Substitutions in a minibinder against a Thalassoglobus BON domain protein

The target was a BON domain protein from Thalassoglobus.

Target sequence: MPNAISHETSTSKDLVRRVCRAITELGYPEHSSVKCESDGSTVTLNGKLSSFYLLQIAQAIAMEVPGVRTVVNKIEVCGKSRKSRWY

Starting binder: GKEEYEEIKKLLLGKTLEEVKEILKDVEKEMGLEKILPEPTKTSLPLDKDGEPKDYWVFLYRLGEDVYIIIYISFDENGKAIEVHILVED

Here is the predicted structure of the unmutated complex.
């Protein structure tokens, strides 16, 4: 069994794995392209998605994973499949 | 439409987060918005591609089956809303 208390990269890999799993379990195909990194309890999301609502769903799911305190969302929205209007 | 979103922004500016939540309860009922997030979430993200991440509170709604409404709000040192951005995706 890995010793989670003695190796920060082990702990980070476990958190990343759980975050990625949670995001992809919703069944949105595009979420499989989201990449996760962690530094302690901060998770950074990267990748490309076609809409802001997909980006925000990924954000919210990541925030709910135990062990995550902060999410830095660096996902780019490009190749949009929906019309977006800012007000 | 556009005028509704501009009115919402005016209602939210200068308000605390708790006041925003109360105002949005009324807006949700009046417009028929369905919450996608049961509680708003705090995030740090760049809203423009060259900007540094800024902290926002995010409210995410669905209107009908195919319209998403995302409200981003930043607050000043006194806890008052100083930026409100509404994104509509359809």
């Amino acid at each position: 069994m890995p010793n989670a208390i003695s190796h920060e990269t082990s702990t980070s890999k476990d958190l990343v794995r759980r975050v990625c799993r949670a995001i992809t379990e919703l069944g949105y195909p595009e979420h499989s392209s989201v990449k996760c990194e962690s530094d302690g309890s901060t998770v950074t999301l990267n990748g490309k998605l076609s809409s802001f609502y997909l980006l925000q769903i990924a954000q919210a799911i990541a925030m709910e994973v135990p062990g995550v305190r902060t999410v830095v969302n660096k996902i780019e929205v490009c190749g949009k499949s929906r019309k977006s209007r800012w007000y | 439409g556009k005028e509704e979103y501009e009115e919402i922004k005016k209602l939210l500016l200068g308000k605390t987060l708790e006041e925003v939540k109360e105002i949005l309860k009324d807006v949700e009922k009046e417009m028929g918005l369905e919450k996608i997030l049961p509680e708003p979430t705090k995030t740090s993200l760049p809203l423009d591609k060259d900007g540094e991440p800024k902290d926002y509170w995010v409210f995410l709604y669905r209107l009908g089956e195919d319209v998403y409404i995302i409200i981003y709000i930043s607050f000043d040192e006194n806890g008052k809303a100083i930026e409100v951005h509404i994104l509509v995706e359809d």

All the structures and binding effects described here were predicted by computer, and none was measured.

Round 1 tried T43I in the binder's first strand, which on this prediction would make binding much stronger. Threonine had hydrogen bonded to target Q59 and rested against it. Isoleucine gave up the bond but reached both Q59 and N73, while binder T41 settled against target Q59 and A60. The site seemed to value a larger nonpolar side chain over that hydrogen bond. This variant became the running best.

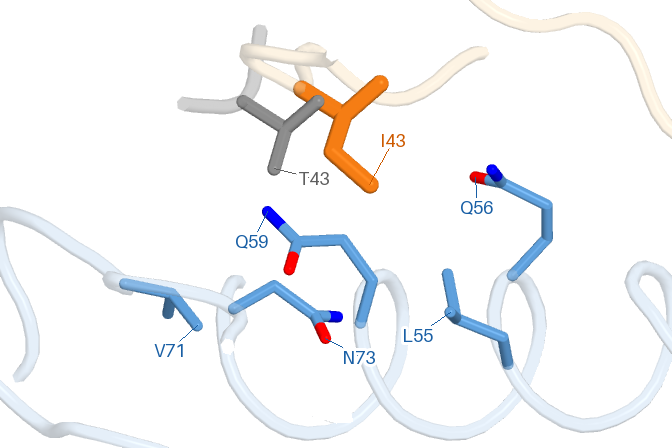
T43I beside target Q56, Q59 and N73, with the old side chain gray, the new one orange and target residues blue. Dashes in these pictures mark polar contacts in a single prediction; the text counts only contacts that most of the models share.

Round 2 tested Y68F in the third strand, and the variant was predicted to be about as able to bind as the running best. Either ring lay against target Y53 and R82, suggesting that the tyrosine hydroxyl added little. The substitution was not kept.

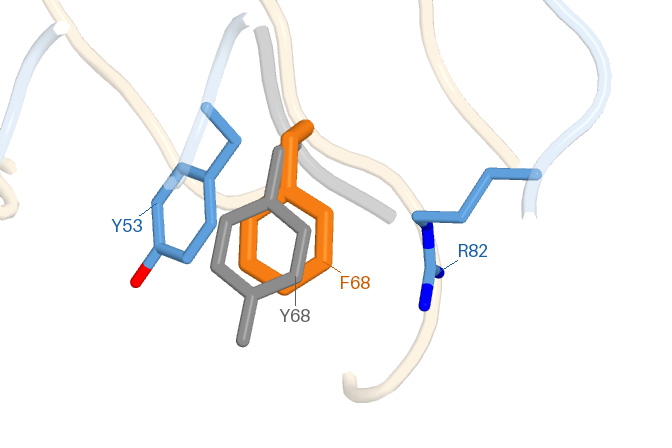
Y68F beside target Y53 and R82.

Round 3 combined Y68F with I70M on the same strand, and computed affinity held. Flexible methionine met target F52, Y53 and Q56 just as branched isoleucine had, and F68 again kept the ring's contacts. This largely aromatic patch apparently accepted either hydrophobic shape. Neither substitution was carried forward.

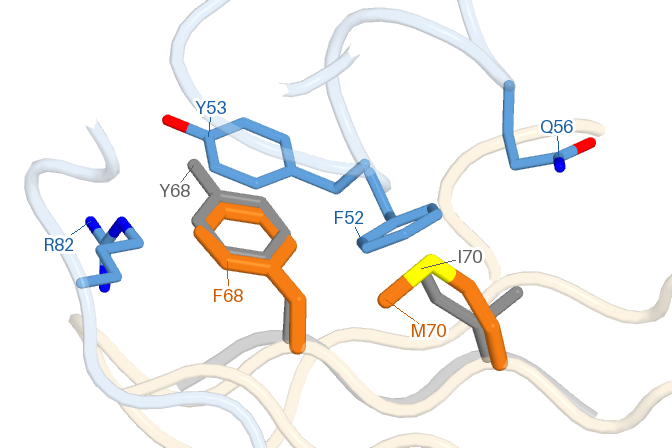
I70M and Y68F with target F52, Y53, Q56 and R82.

Round 4 paired L47F, in a loop, with D90Q at the binder's C-terminus, and predicted affinity was similar to that of the running best. Phenylalanine touched target W86 as leucine had. Glutamine lost the aspartate's salt bridge to target R85 but kept the backbone hydrogen bond with K83, so the charge looked dispensable. The pair was set aside.

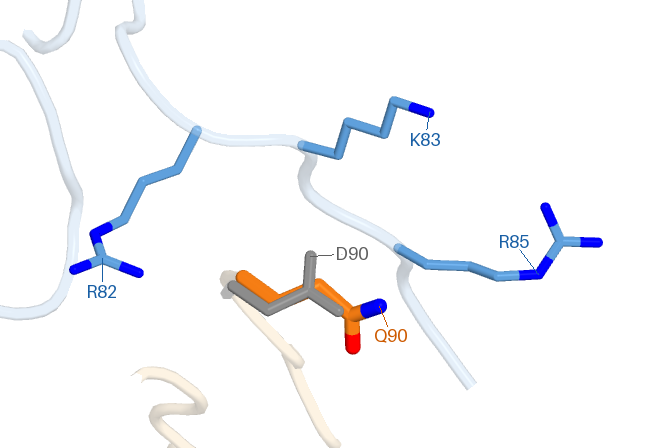
D90Q near target R82, K83 and R85.

Round 5 swapped in D90Y, which was expected to leave a roughly equal binder. The salt bridge went again, while the new residue leaned on target K83 and added a backbone hydrogen bond to R82. Binder L87 and E89 lost contacts with target S84. Gains and losses may have cancelled, and D90 stayed.

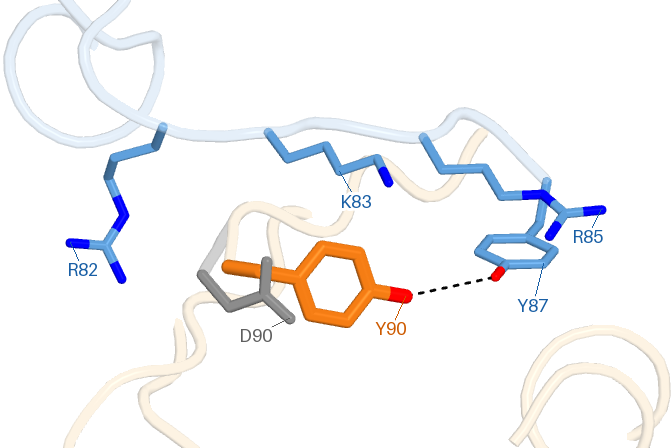
D90Y among target R82, K83, R85 and Y87.

Round 6 made L37G in a loop and Y72N in the third strand, which by the prediction would make binding far weaker. Leucine had covered target A60, whereas glycine only grazed target L26. Tyrosine had hydrogen bonded to target Q56 and packed against Q56 and W86, both of which the shorter asparagine scarcely reached. Binder T41 and K42 also let go of target Q59. Lost bulk probably hurt, though the blame could not be divided, and both substitutions were dropped.

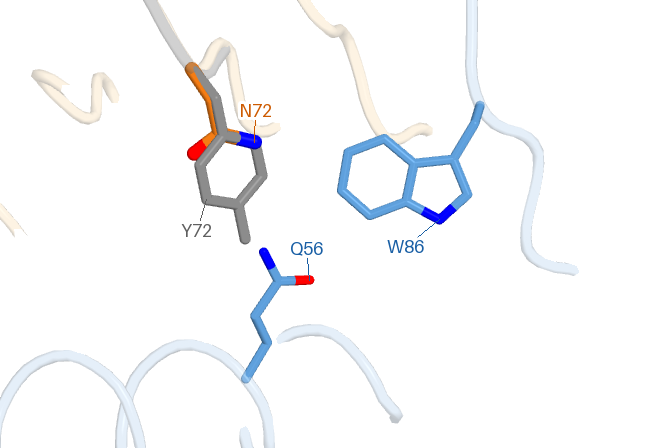
Y72N near target Q56 and W86, with the old binder laid onto the new pose.

Round 7 put I36T in a loop and L87R in the fourth strand, leaving the modelled binder about as able to bind. Threonine kept the contact with target I57 and added a hydrogen bond to Y53. Arginine still lay against target F52 and W86, plausibly through its aliphatic stem, and hydrogen bonded to S84. Other contacts came and went, and the running best stood.

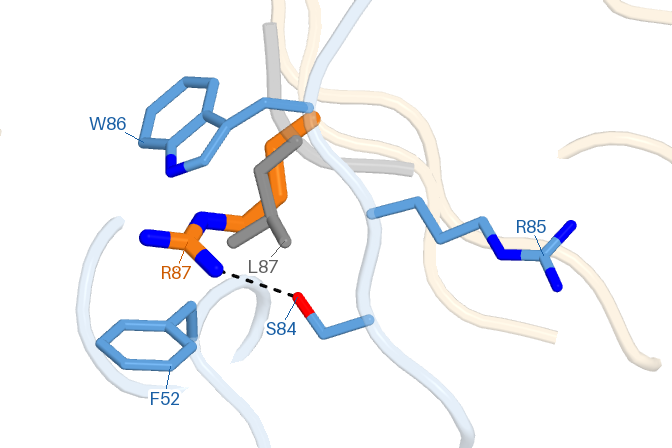
L87R with target F52, S84, R85 and W86.

Round 8 combined the reversion I43T with D90N, and predicted affinity fell sharply. Threonine recovered its hydrogen bond to target Q59 but no longer reached N73, and asparagine lost the salt bridge to target R85. Since that bridge had been expendable in rounds 4 and 5, the reversion was the likelier cause, mirroring round 1. Neither was kept.

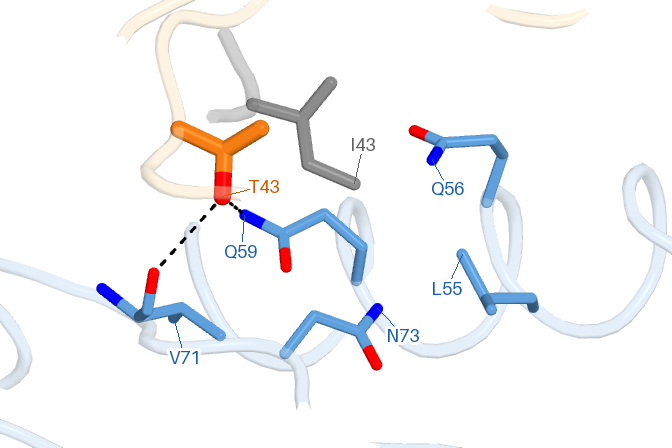
I43T beside target Q56, Q59 and N73.

Round 9 changed the first helix with E6Y and K9N, for a computed affinity similar to the running best's. The new tyrosine packed against target Y87, which glutamate had only brushed. Asparagine preserved lysine's hydrogen bond to the backbone of that residue but not its packing. One contact may simply have replaced another, and the pair was not adopted.

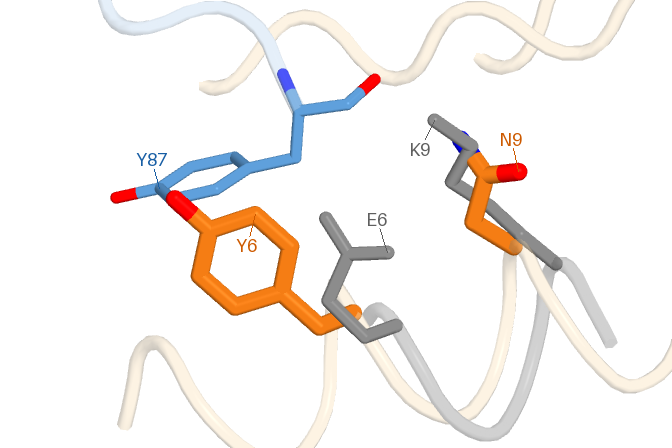
K9N and E6Y around target Y87.

Round 10 swapped in K42R and I86V, in the first and fourth strands, and was predicted to give an about equally good binder. Position 42 still hydrogen bonded to target Q59, and position 86 to target Y87. Both bonds used the binder's backbone, which probably explains the indifference to conservative side chain changes. The running best was unchanged.

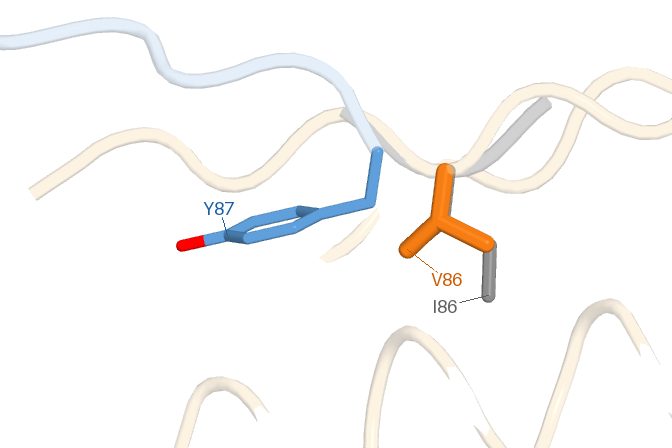
I86V beside target Y87.

Round 11 tried P53T in the second strand together with D90Q, which on this prediction would make binding stronger. Proline had made no lasting target contact, but threonine packed against target V72. Binder S44 also met V72 and formed backbone hydrogen bonds with target V71 and N73, as paired strands do. Q90 kept its backbone bond to target K83, without the salt bridge. D90Q had brought no gain in round 4, which pointed toward P53T, although that substitution was never tested alone. Both entered the running best, joining T43I.

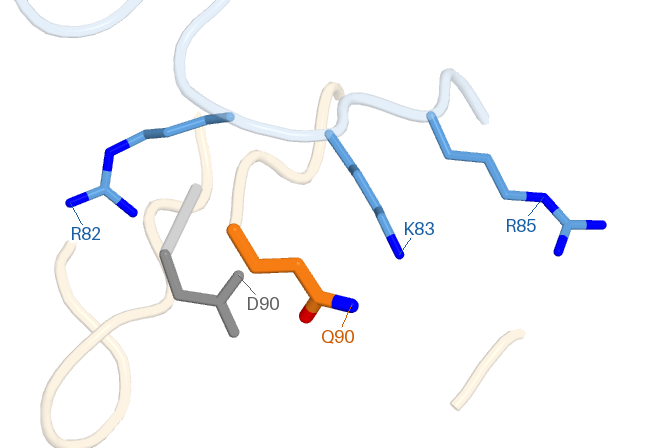
D90Q alongside target R82, K83 and R85.

Round 12 tested I70N with Q90Y, a variant predicted to be less able to bind. Isoleucine had rested on target F52 and Q56, while asparagine met only Y53, and binder S44 lost its pairing with the target strand. Y90 made the same contacts as in the neutral round 5, so putting a polar amide on a hydrophobic patch was the more plausible fault. Both were discarded.

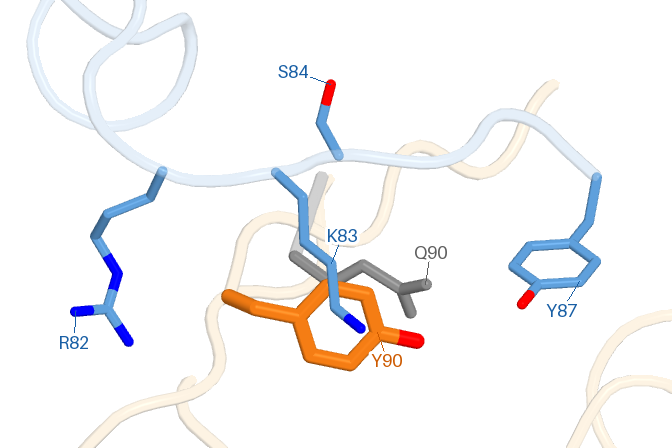
Q90Y among target R82, K83, S84 and Y87.

Round 13 introduced I43R and, in the second strand, V58Y, and modelled affinity dropped steeply. Locally both looked productive: arginine retained target Q59 and N73 and hydrogen bonded to Q56, while tyrosine bonded to the Q56 backbone and reached A60. However, binder K42 lost its bond to target Q59, binder S44 lost target V71 and V72, and binder K2 came near the like-charged target R85. The larger side chains may have wedged the first strand away. Neither was retained.

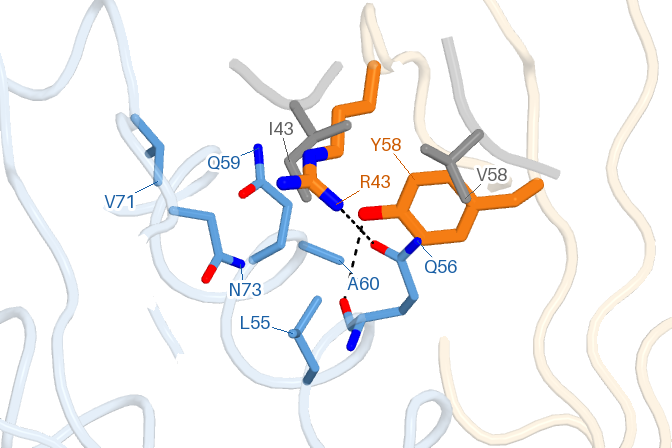
I43R and V58Y with target Q56, Q59, A60 and N73.

Round 14 made S44F alone, and predicted affinity was far lower than the running best's. Serine had bonded through its backbone to target V71 and N73 and nestled against V72. Phenylalanine touched only target T70, and binder P46 and T53 came off target K74 and V72. A residue that binds through its backbone can apparently still need a small side chain to let the strands approach. S44 stayed.

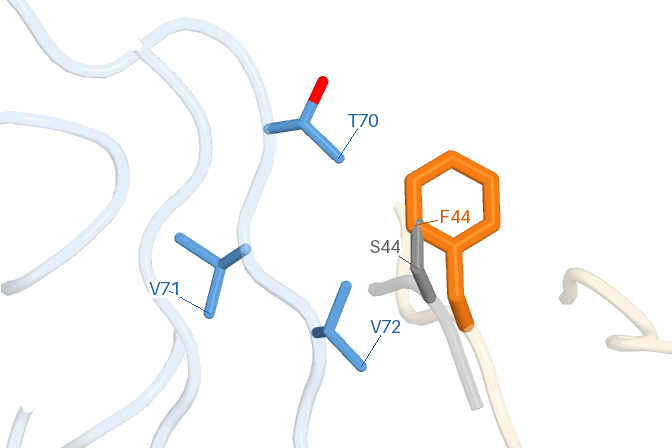
S44F beside target T70, V71 and V72.

Round 15 swapped in I86T, which was expected to leave the binder about as good as before. The backbone bond with target Y87 survived, as it had with valine, although binder K9 lost its hold on that residue. The side chain at 86 again seemed to matter little, and isoleucine remained.

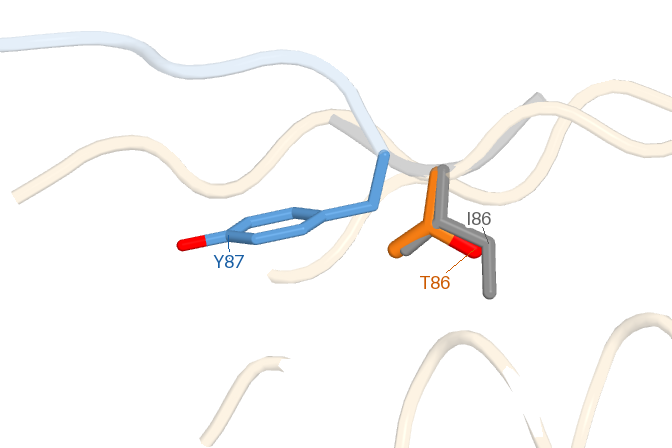
I86T beside target Y87.

Round 16 combined S44N with L87A, which by the prediction would make binding much weaker. Asparagine made no persistent target contact, and binder P46 and T53 disengaged as in round 14. Leucine had spanned target F52, S84, R85 and W86, of which alanine reached only W86. Either the broken strand pairing or the lost hydrophobic cover could have been costly, and both substitutions were rejected.

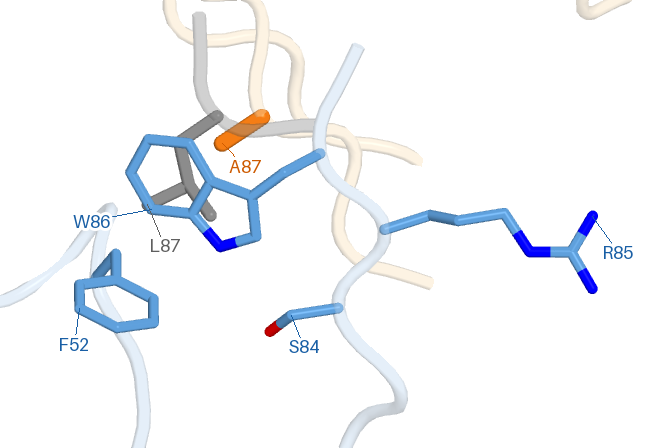
L87A with target F52, S84, R85 and W86.

Round 17 tested Y72A, and the variant was computed to be less able to bind. Removing the phenol ring erased the hydrogen bond to target Q56 and the packing against Q56 and W86. Binder L37 and T41 picked up contacts with Q56, but binder I43 and S44 lost some of theirs with the target strand. This single substitution showed the tyrosine's contribution more directly than round 6 had, and Y72 was kept.

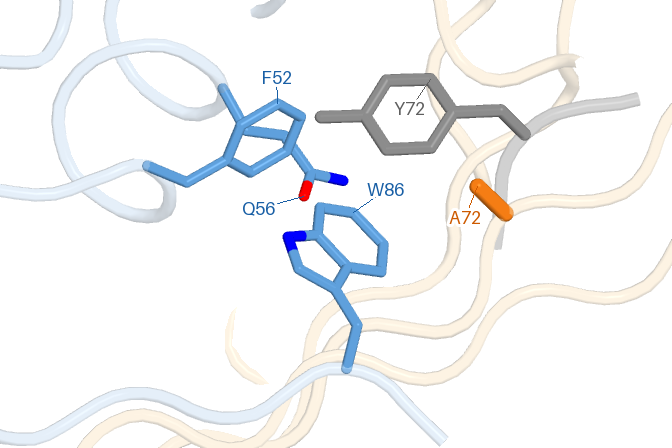
Y72A near target F52, Q56 and W86.

Round 18 made I43V and V58I, and predicted affinity decreased greatly. Though only one carbon shorter, valine at 43 lost steady contact with target Q59 and N73. Isoleucine at 58 merely skimmed target Q56 and A60, where valine had sat against Q56. Binder K42 and S44 lost contacts too. The region seemed sensitive to exact shape, though neither substitution was isolated, and the running best stood.

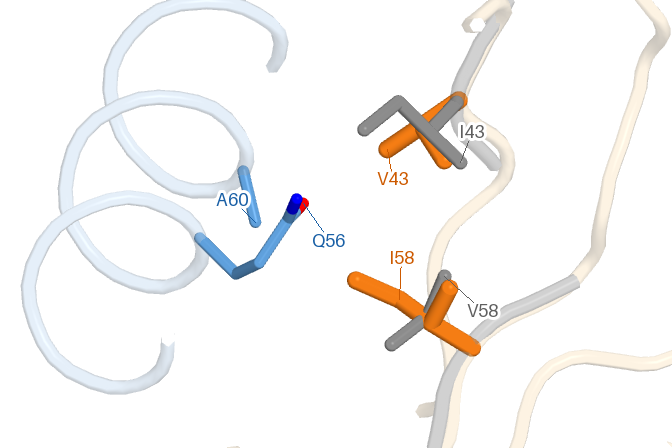
I43V and V58I near target Q56 and A60, with the old binder laid onto the new pose.

Round 19 tried T53V and W57E in the second strand, and computed affinity was lower than the running best's. Valine, despite being about threonine's size, lost the contact with target V72, and binder S44 came unpaired from the target strand. Neither residue at 57 made steady target contact, so the contacts could not explain any effect there, although losing a tryptophan might disturb the binder's own fold. Neither was kept.

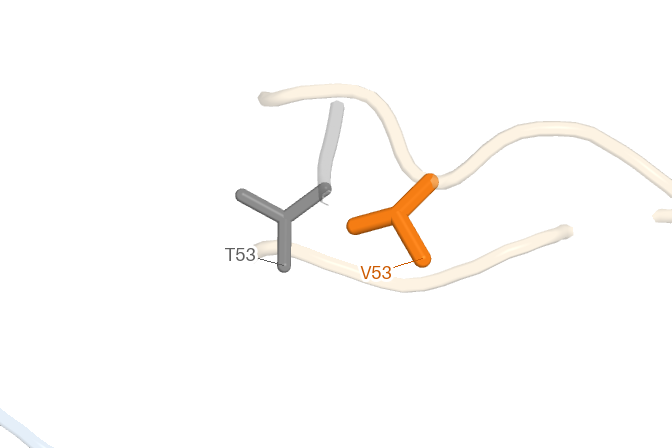
T53V with the old binder laid onto the new pose and no target residue close enough to be drawn.

The best design overall came from round 11. It carried T43I, P53T and D90Q, had a confidently modelled interface, and was predicted to bind far better than the starting binder.

Final binder: GKEEYEEIKKLLLGKTLEEVKEILKDVEKEMGLEKILPEPTKISLPLDKDGETKDYWVFLYRLGEDVYIIIYISFDENGKAIEVHILVEQ

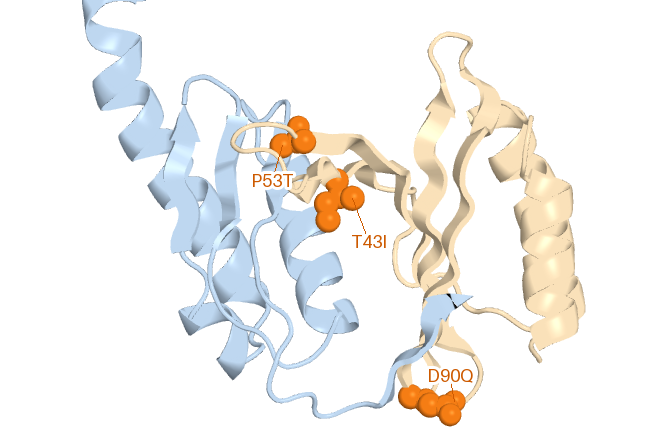
The final complex, with the target pale blue, the binder pale orange and side chains that differ from the start as orange spheres.

Above all, the predictions favored a close fit between the binder's first strand and target Q59 and V71 to N73. That meant isoleucine at binder position 43 and a small serine at 44, probably helped by threonine at 53 against target V72. Over the target helix, they favored binder Y72 bridging target Q56 and W86. Combined substitutions also suggested keeping leucine at 37, valine at 58, an aromatic ring at 68 and a hydrophobic isoleucine or methionine at 70.

The binder's fourth strand held the target's tail, K83 to Y87, largely through backbone hydrogen bonds. Binder positions 86 and 90 tolerated several side chains, while 87 appeared to need a long one, leucine or arginine, over target F52 and W86. The predictions argued against enlarging 44, replacing I43 or V58, making 70 polar, or trimming 37, 72 or 87, with the cleanest evidence at 43, 44 and 72. New local contacts did not make up for disturbing the strand pairing at binder S44.